Engineer: How does a nanobody grip a helical surface where leucines and other greasy side chains lie among charged ones? The target is an RNase III domain-containing protein from Methanomicrobiales.

Target sequence: MRRWLDQLAAVADAIRVVRANVVPAIEADTGIPFSRPDLVILALFQPSTRNLFAEIGDHFRGTGACALSDADLERLAGLSDAAAALAWIGDAALKIGVLREIWNPDVRDAGLLTERRKRYESNANMARLCDRWHLYEHRIRLENDTAAGERDHLKGTLVESVYAILFLEGGLARVAEAVHLLRPQGIGE

Starting nanobody, numbered sequentially along the chain: EVQLQASGGGFVQPGGSLRLSCAASGSNVRDYAIGWFRQAPGKEREFVSAIINVLITLSYYADSVKGRFTISRDNSKNTVYLQMNSLRAEDTATYYCAPLSDLPRLGDDGYWGQGTQVTVSS

Analyst: Initially, CDR2 covers the hydrophobic patch, CDR1 meets target Arg16 and Arg19, and CDR3 and the framework rest on the first helix. Every structure and binding change here is computed, not measured. Each variant is compared with the incumbent, the best design so far.

Engineer: How would you categorise binder Leu55 to Tyr, in CDR2?

Analyst: Strongly affinity-enhancing, by prediction, so it becomes the incumbent. Leucine lies against target Asp38, Ile41, Leu42 and Leu79; tyrosine trades Ile41 for Phe45. An aromatic ring with a polar tip plausibly suits this greasy pocket with an acidic rim.

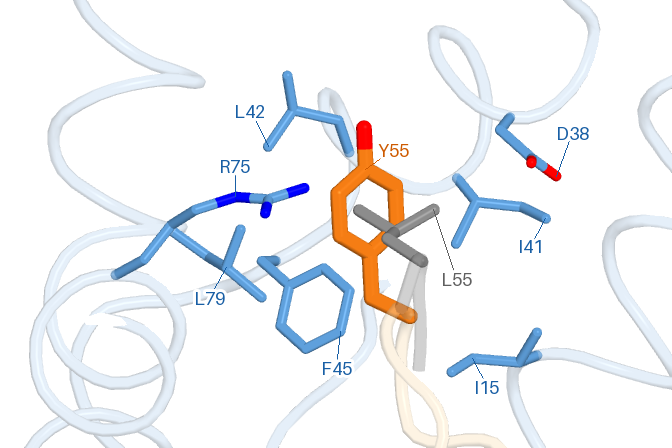
Leu55 to Tyr near target Asp38, Leu42 and Phe45, with the old side chain gray, the new orange and target residues blue. Only one of the repeated predictions is pictured each time, with dashes for its possible hydrogen bonds; the text goes by what most predictions agree on, which may be fewer bonds.

Engineer: What's the verdict on Tyr55 to Phe with Ile56 to Pro?

Analyst: Very unfavorable: much weaker predicted binding, with no reliable docking. Position 55 loses its hydroxyl, and proline replaces a CDR2 side chain touching target Leu68, Arg75 and Leu76. Either could matter.

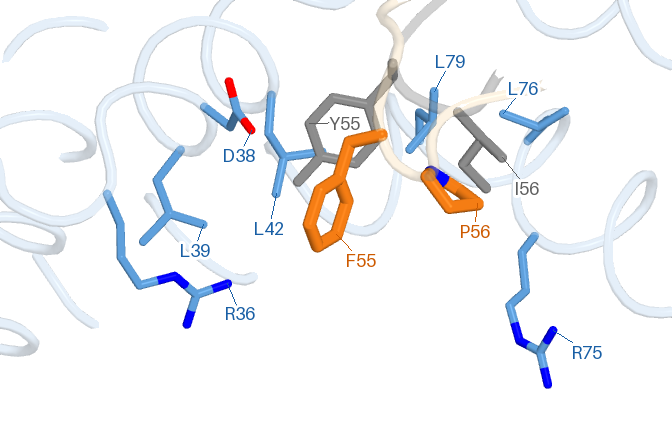
Tyr55 to Phe and Ile56 to Pro near target Asp38, Leu42 and Leu76.

Engineer: How does binding shift with Ile52 to Met and Ile56 to Trp?

Analyst: Sharply downward in the prediction, and the pose is uncertain. Ile52, in CDR2, normally rests on target Leu8. Tryptophan may crowd the Leu68 and Leu76 surface, but the edits aren't separated.

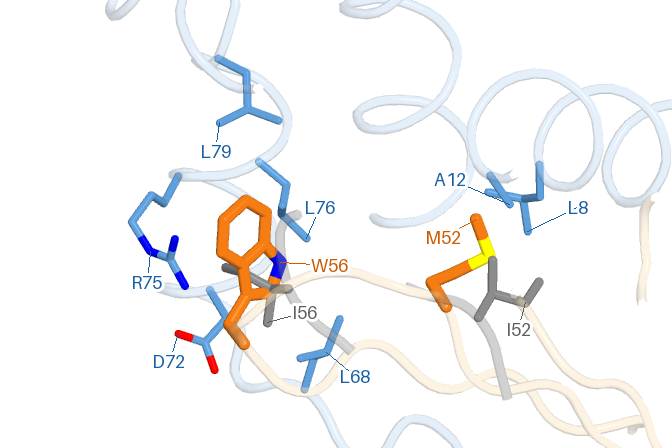
Ile52 to Met and Ile56 to Trp near target Leu8, Leu68 and Leu76.

Engineer: What consequence does Ile56 to Pro have alone?

Analyst: Predicted binding becomes much weaker, without a dependable pose. Proline restricts the backbone and removes its amide hydrogen, perhaps distorting CDR2. This edit suffices for a large loss, so the earlier pair says little about Phe55.

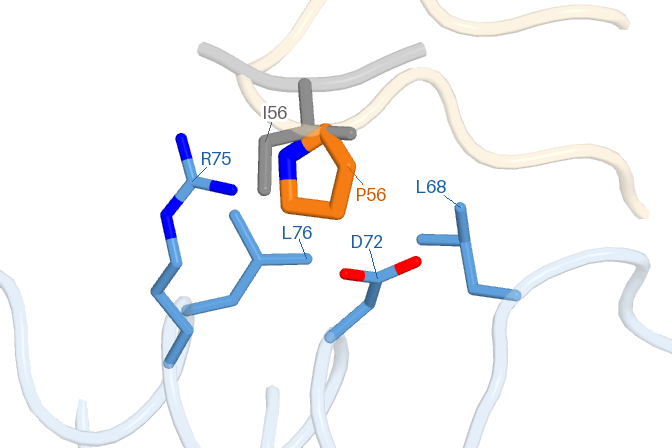
Ile56 to Pro, laid onto the earlier pose, near target Leu68, Arg75 and Leu76.

Engineer: Would Ile52 to Met alone mature affinity?

Analyst: No, it greatly erodes predicted affinity in this incumbent, leaving the binder's placement unclear. Both side chains are hydrophobic, and the old contact with target Leu8 doesn't explain the loss.

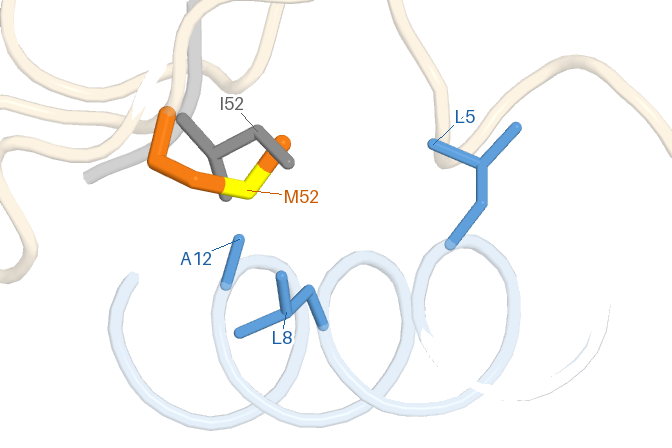
Ile52 to Met near target Leu5, Leu8 and Ala12.

Engineer: Categorise Ile52 to Asp with Asn53 to Trp.

Analyst: Strongly affinity-reducing, as modelled, with no convincing complex. Aspartate would bring charge against target Leu8, while tryptophan adds bulk where asparagine only grazes target Ala12, Ile15 and Arg19. Both are plausible liabilities.

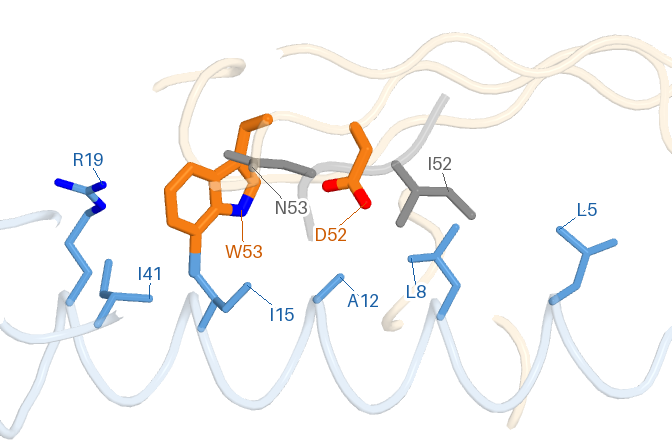
Ile52 to Asp and Asn53 to Trp near target Leu8, Ala12 and Ile15.

Engineer: And the verdict on Asp31 to Ala with Asn53 to Glu?

Analyst: Predicted binding is far weaker, and the docking is unresolved. Asp31, in CDR1, lies against target Arg16 and forms a salt bridge with Arg19. Alanine cannot supply that charge, and an acid at 53 apparently doesn't compensate.

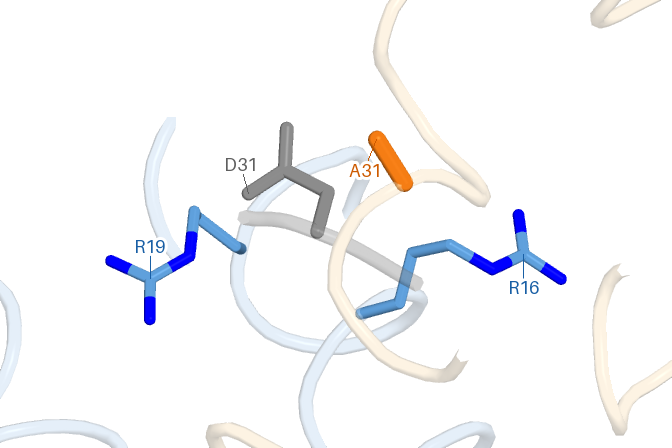
Asp31 to Ala, laid onto the earlier pose, near target Arg16 and Arg19.

Engineer: Which way does binding move with Tyr55 to Met and Ser59 to Asp?

Analyst: Far downward, in a prediction that yields no trustworthy pose. Methionine gives up the ring beside target Phe45, and aspartate adds charge where CDR2 skims target Ala65 to Ala67. Their shares are unknown.

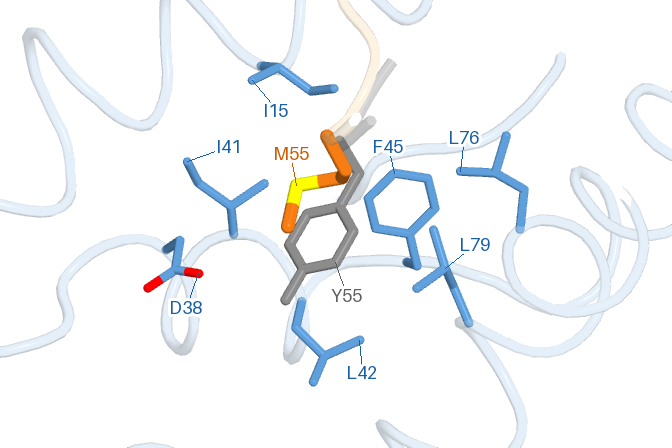
Tyr55 to Met near target Asp38, Leu42 and Phe45.

Engineer: What follows from Val54 to Ile with Tyr55 to Gly?

Analyst: Computed binding becomes much weaker. Valine touches target Val11 and Phe53; isoleucine touches Ile15, Phe53 and Leu76. Glycine holds none of tyrosine's contacts, so the emptied pocket is the likelier cause.

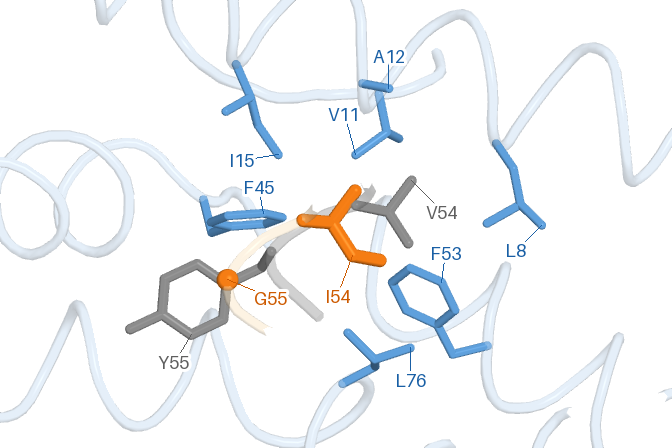
Val54 to Ile and Tyr55 to Gly near target Ile15, Phe45 and Phe53.

Engineer: Is Asn53 to Ser with Leu100 to Ile affinity-maturing?

Analyst: No, predicted affinity falls. Serine loses a glancing touch on target Arg19, while CDR3 position 100 still meets target Ala9. Such small contact changes don't clearly explain it.

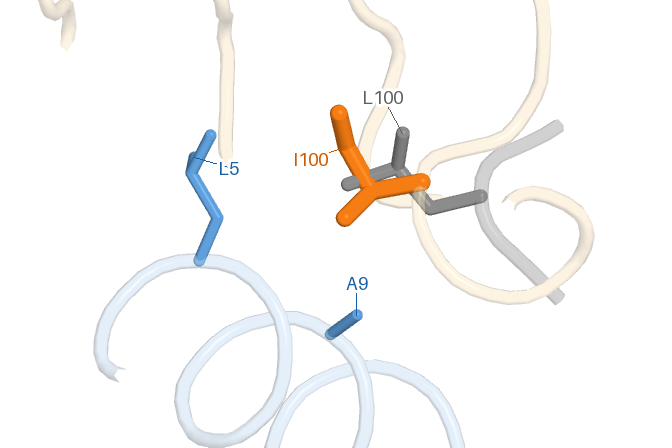
Leu100 to Ile near target Leu5 and Ala9.

Engineer: How would you class Asp31 to Ser with Ile52 to Gln?

Analyst: Heavily affinity-reducing in the model, with no settled placement. Serine removes the charge paired with target Arg19, and glutamine offers a polar amide to target Leu8. Either may contribute.

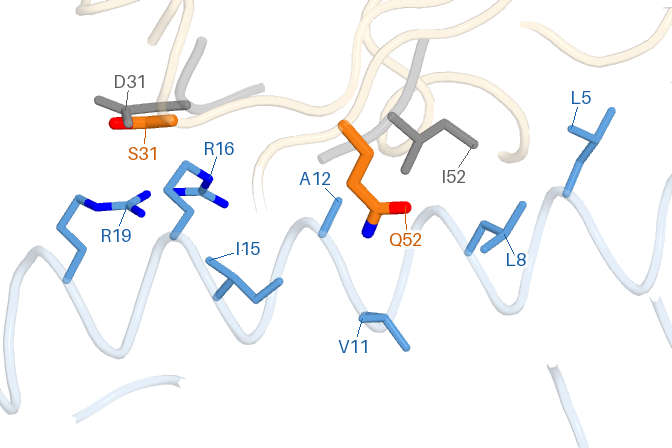
Asp31 to Ser and Ile52 to Gln near target Leu8, Arg16 and Arg19.

Engineer: Your verdict on Leu58 to Ala with Ser59 to Asp?

Analyst: Unfavorable: weaker predicted binding. Alanine still touches target Leu68, and Asp59 makes a backbone hydrogen bond with target Ala67, which needs no particular side chain. Framework Tyr60 rearranges, and binder Phe37 and Leu103 leave target Met1. Less hydrophobic bulk at 58 may be the cost.

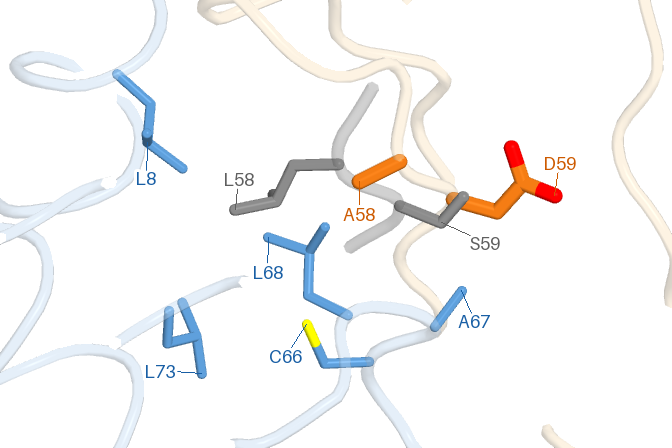
Leu58 to Ala and Ser59 to Asp near target Ala67 and Leu68.

Engineer: How does binding respond to Tyr32 to Asn, in CDR1?

Analyst: The prediction shifts downward. Tyrosine lies against target Arg16, which asparagine hardly reaches. An aromatic face probably suits arginine's flat, charged end better than a short amide does.

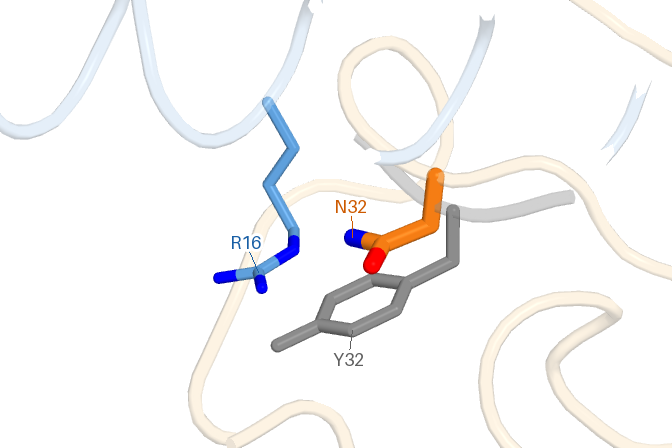
Tyr32 to Asn beside target Arg16.

Engineer: What does Asp31 to Lys do?

Analyst: Modelled binding becomes much weaker, and no credible pose emerges. A positive charge replaces the acid facing target Arg16 and Arg19, presumably turning attraction into repulsion.

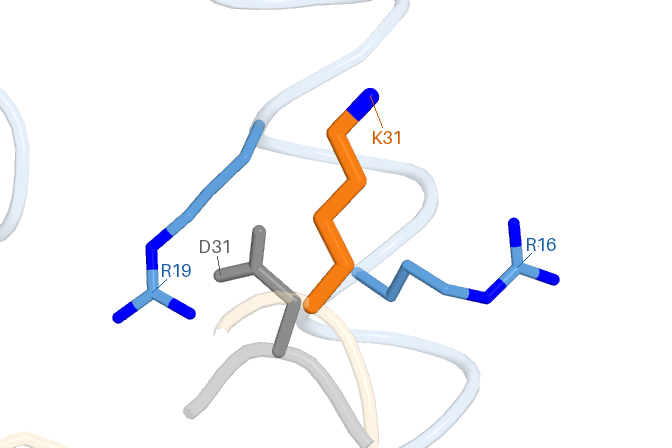
Asp31 to Lys near target Arg16 and Arg19.

Engineer: Would Ser101 to His with Pro104 to Arg count as maturation?

Analyst: Yes, predicted affinity improves, and both CDR3 edits join the incumbent. Neither original residue holds a steady target contact, nor does arginine; histidine just brushes target Asp13. Binder Leu58 gains target Leu8, while contacts with target Met1 lapse. A change in loop shape is possible, but the contacts leave the gain unexplained.

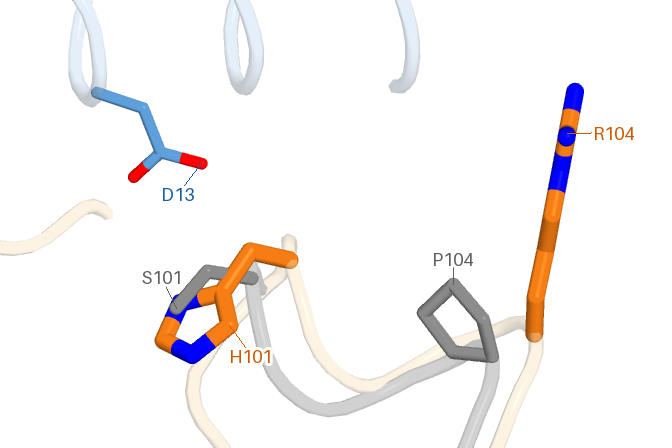
Ser101 to His and Pro104 to Arg, with target Asp13.

Engineer: Categorise Ile52 to Met with Leu103 to Val.

Analyst: Affinity-enhancing, by prediction, and both are carried forward. Methionine keeps target Leu8 and adds Ala12, while valine drops a faint touch on target Asp6. The gain comes despite Val54 leaving target Leu76 and Tyr55 losing a hydrogen bond to target Asp38. Met52 fares badly alone in the earlier incumbent, so its effect seems to depend on CDR3; neither edit can take sole credit.

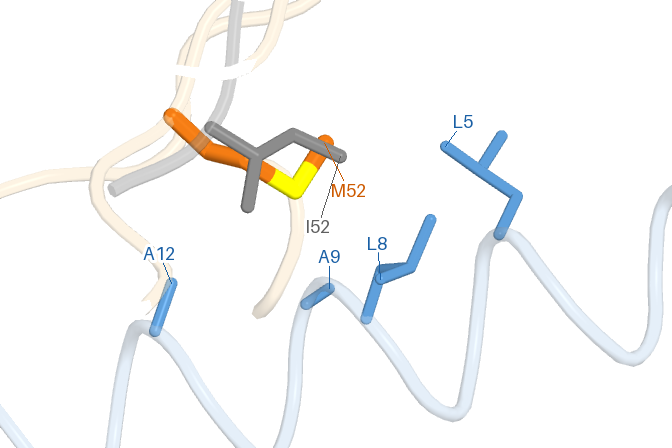
Ile52 to Met near target Leu8 and Ala12.

Engineer: What's the verdict on Ile56 to Pro in this incumbent?

Analyst: Very unfavorable: far weaker predicted binding. Proline keeps target Asp72 and Leu76 but swaps Leu68 for Arg75. Binder Asn53 gains contacts, yet Val54 loses target Leu8 and Val11, and Asp31 loses target Arg16. That suggests a displaced loop, consistent with proline's earlier results.

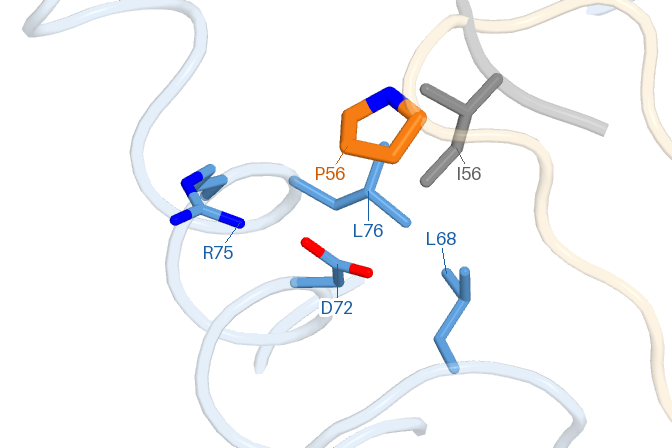
Ile56 to Pro near target Leu68, Asp72, Arg75 and Leu76.

Engineer: How does binding shift with Val54 to Met and Asp102 to Ala?

Analyst: Steeply downward, as computed, with no secure pose. Valine nestles among target Leu8, Val11 and Phe53, where methionine may be too long. Asp102 has no lasting target contact but could support CDR3, so the cause stays open.

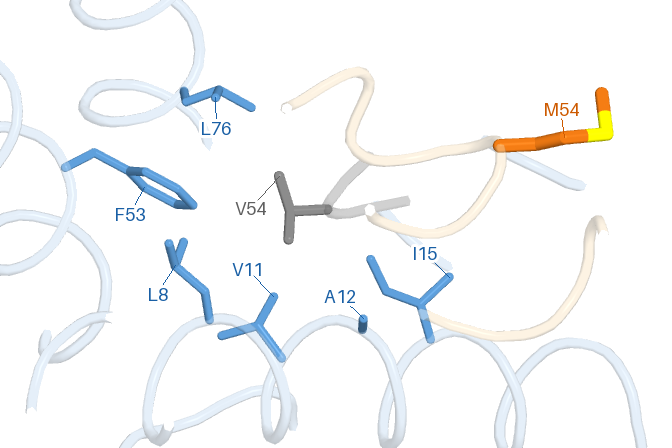
Val54 to Met, laid onto the earlier pose, near target Leu8, Val11 and Phe53.

Engineer: Which design comes out best overall?

Analyst: The one carrying Met52, Tyr55, His101, Val103 and Arg104. Its predicted binding is far better than the start's, with moderate confidence in the interface.

Final sequence: EVQLQASGGGFVQPGGSLRLSCAASGSNVRDYAIGWFRQAPGKEREFVSAIMNVYITLSYYADSVKGRFTISRDNSKNTVYLQMNSLRAEDTATYYCAPLHDVRRLGDDGYWGQGTQVTVSS

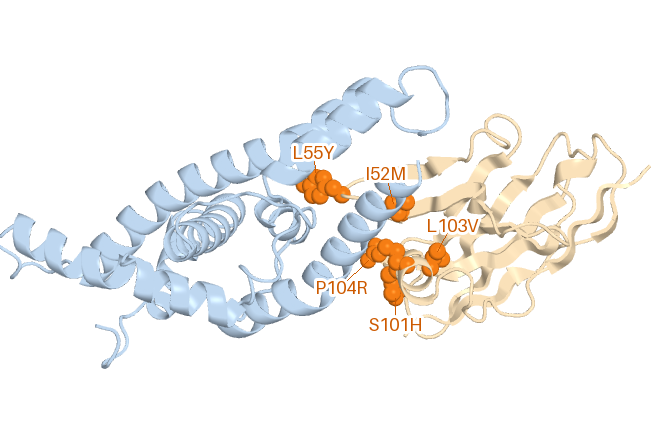
The final complex, with target pale blue, binder pale orange and side chains that differ from the start as orange spheres.

Engineer: What does this target want from a binder?

Analyst: The predictions favor a largely hydrophobic CDR2: tyrosine at 55 against target Leu42, Phe45 and Leu79, compact valine at 54, and isoleucine at 56 and leucine at 58 over target Leu68. Position 52 suits a nonpolar side chain beside target Leu8, with methionine favored only alongside the edited CDR3. In CDR1, they favor an acid at 31 and an aromatic at 32 for the target's arginines. Binder Ser59 and Tyr61 add backbone hydrogen bonds, and Leu100 covers target Ala9.

They argue against proline at 56, positive charge at 31 and a short amide at 32. Less certainly, because those edits come paired, they discourage polar residues at 52, shrinking 55 or 58, and enlarging 54.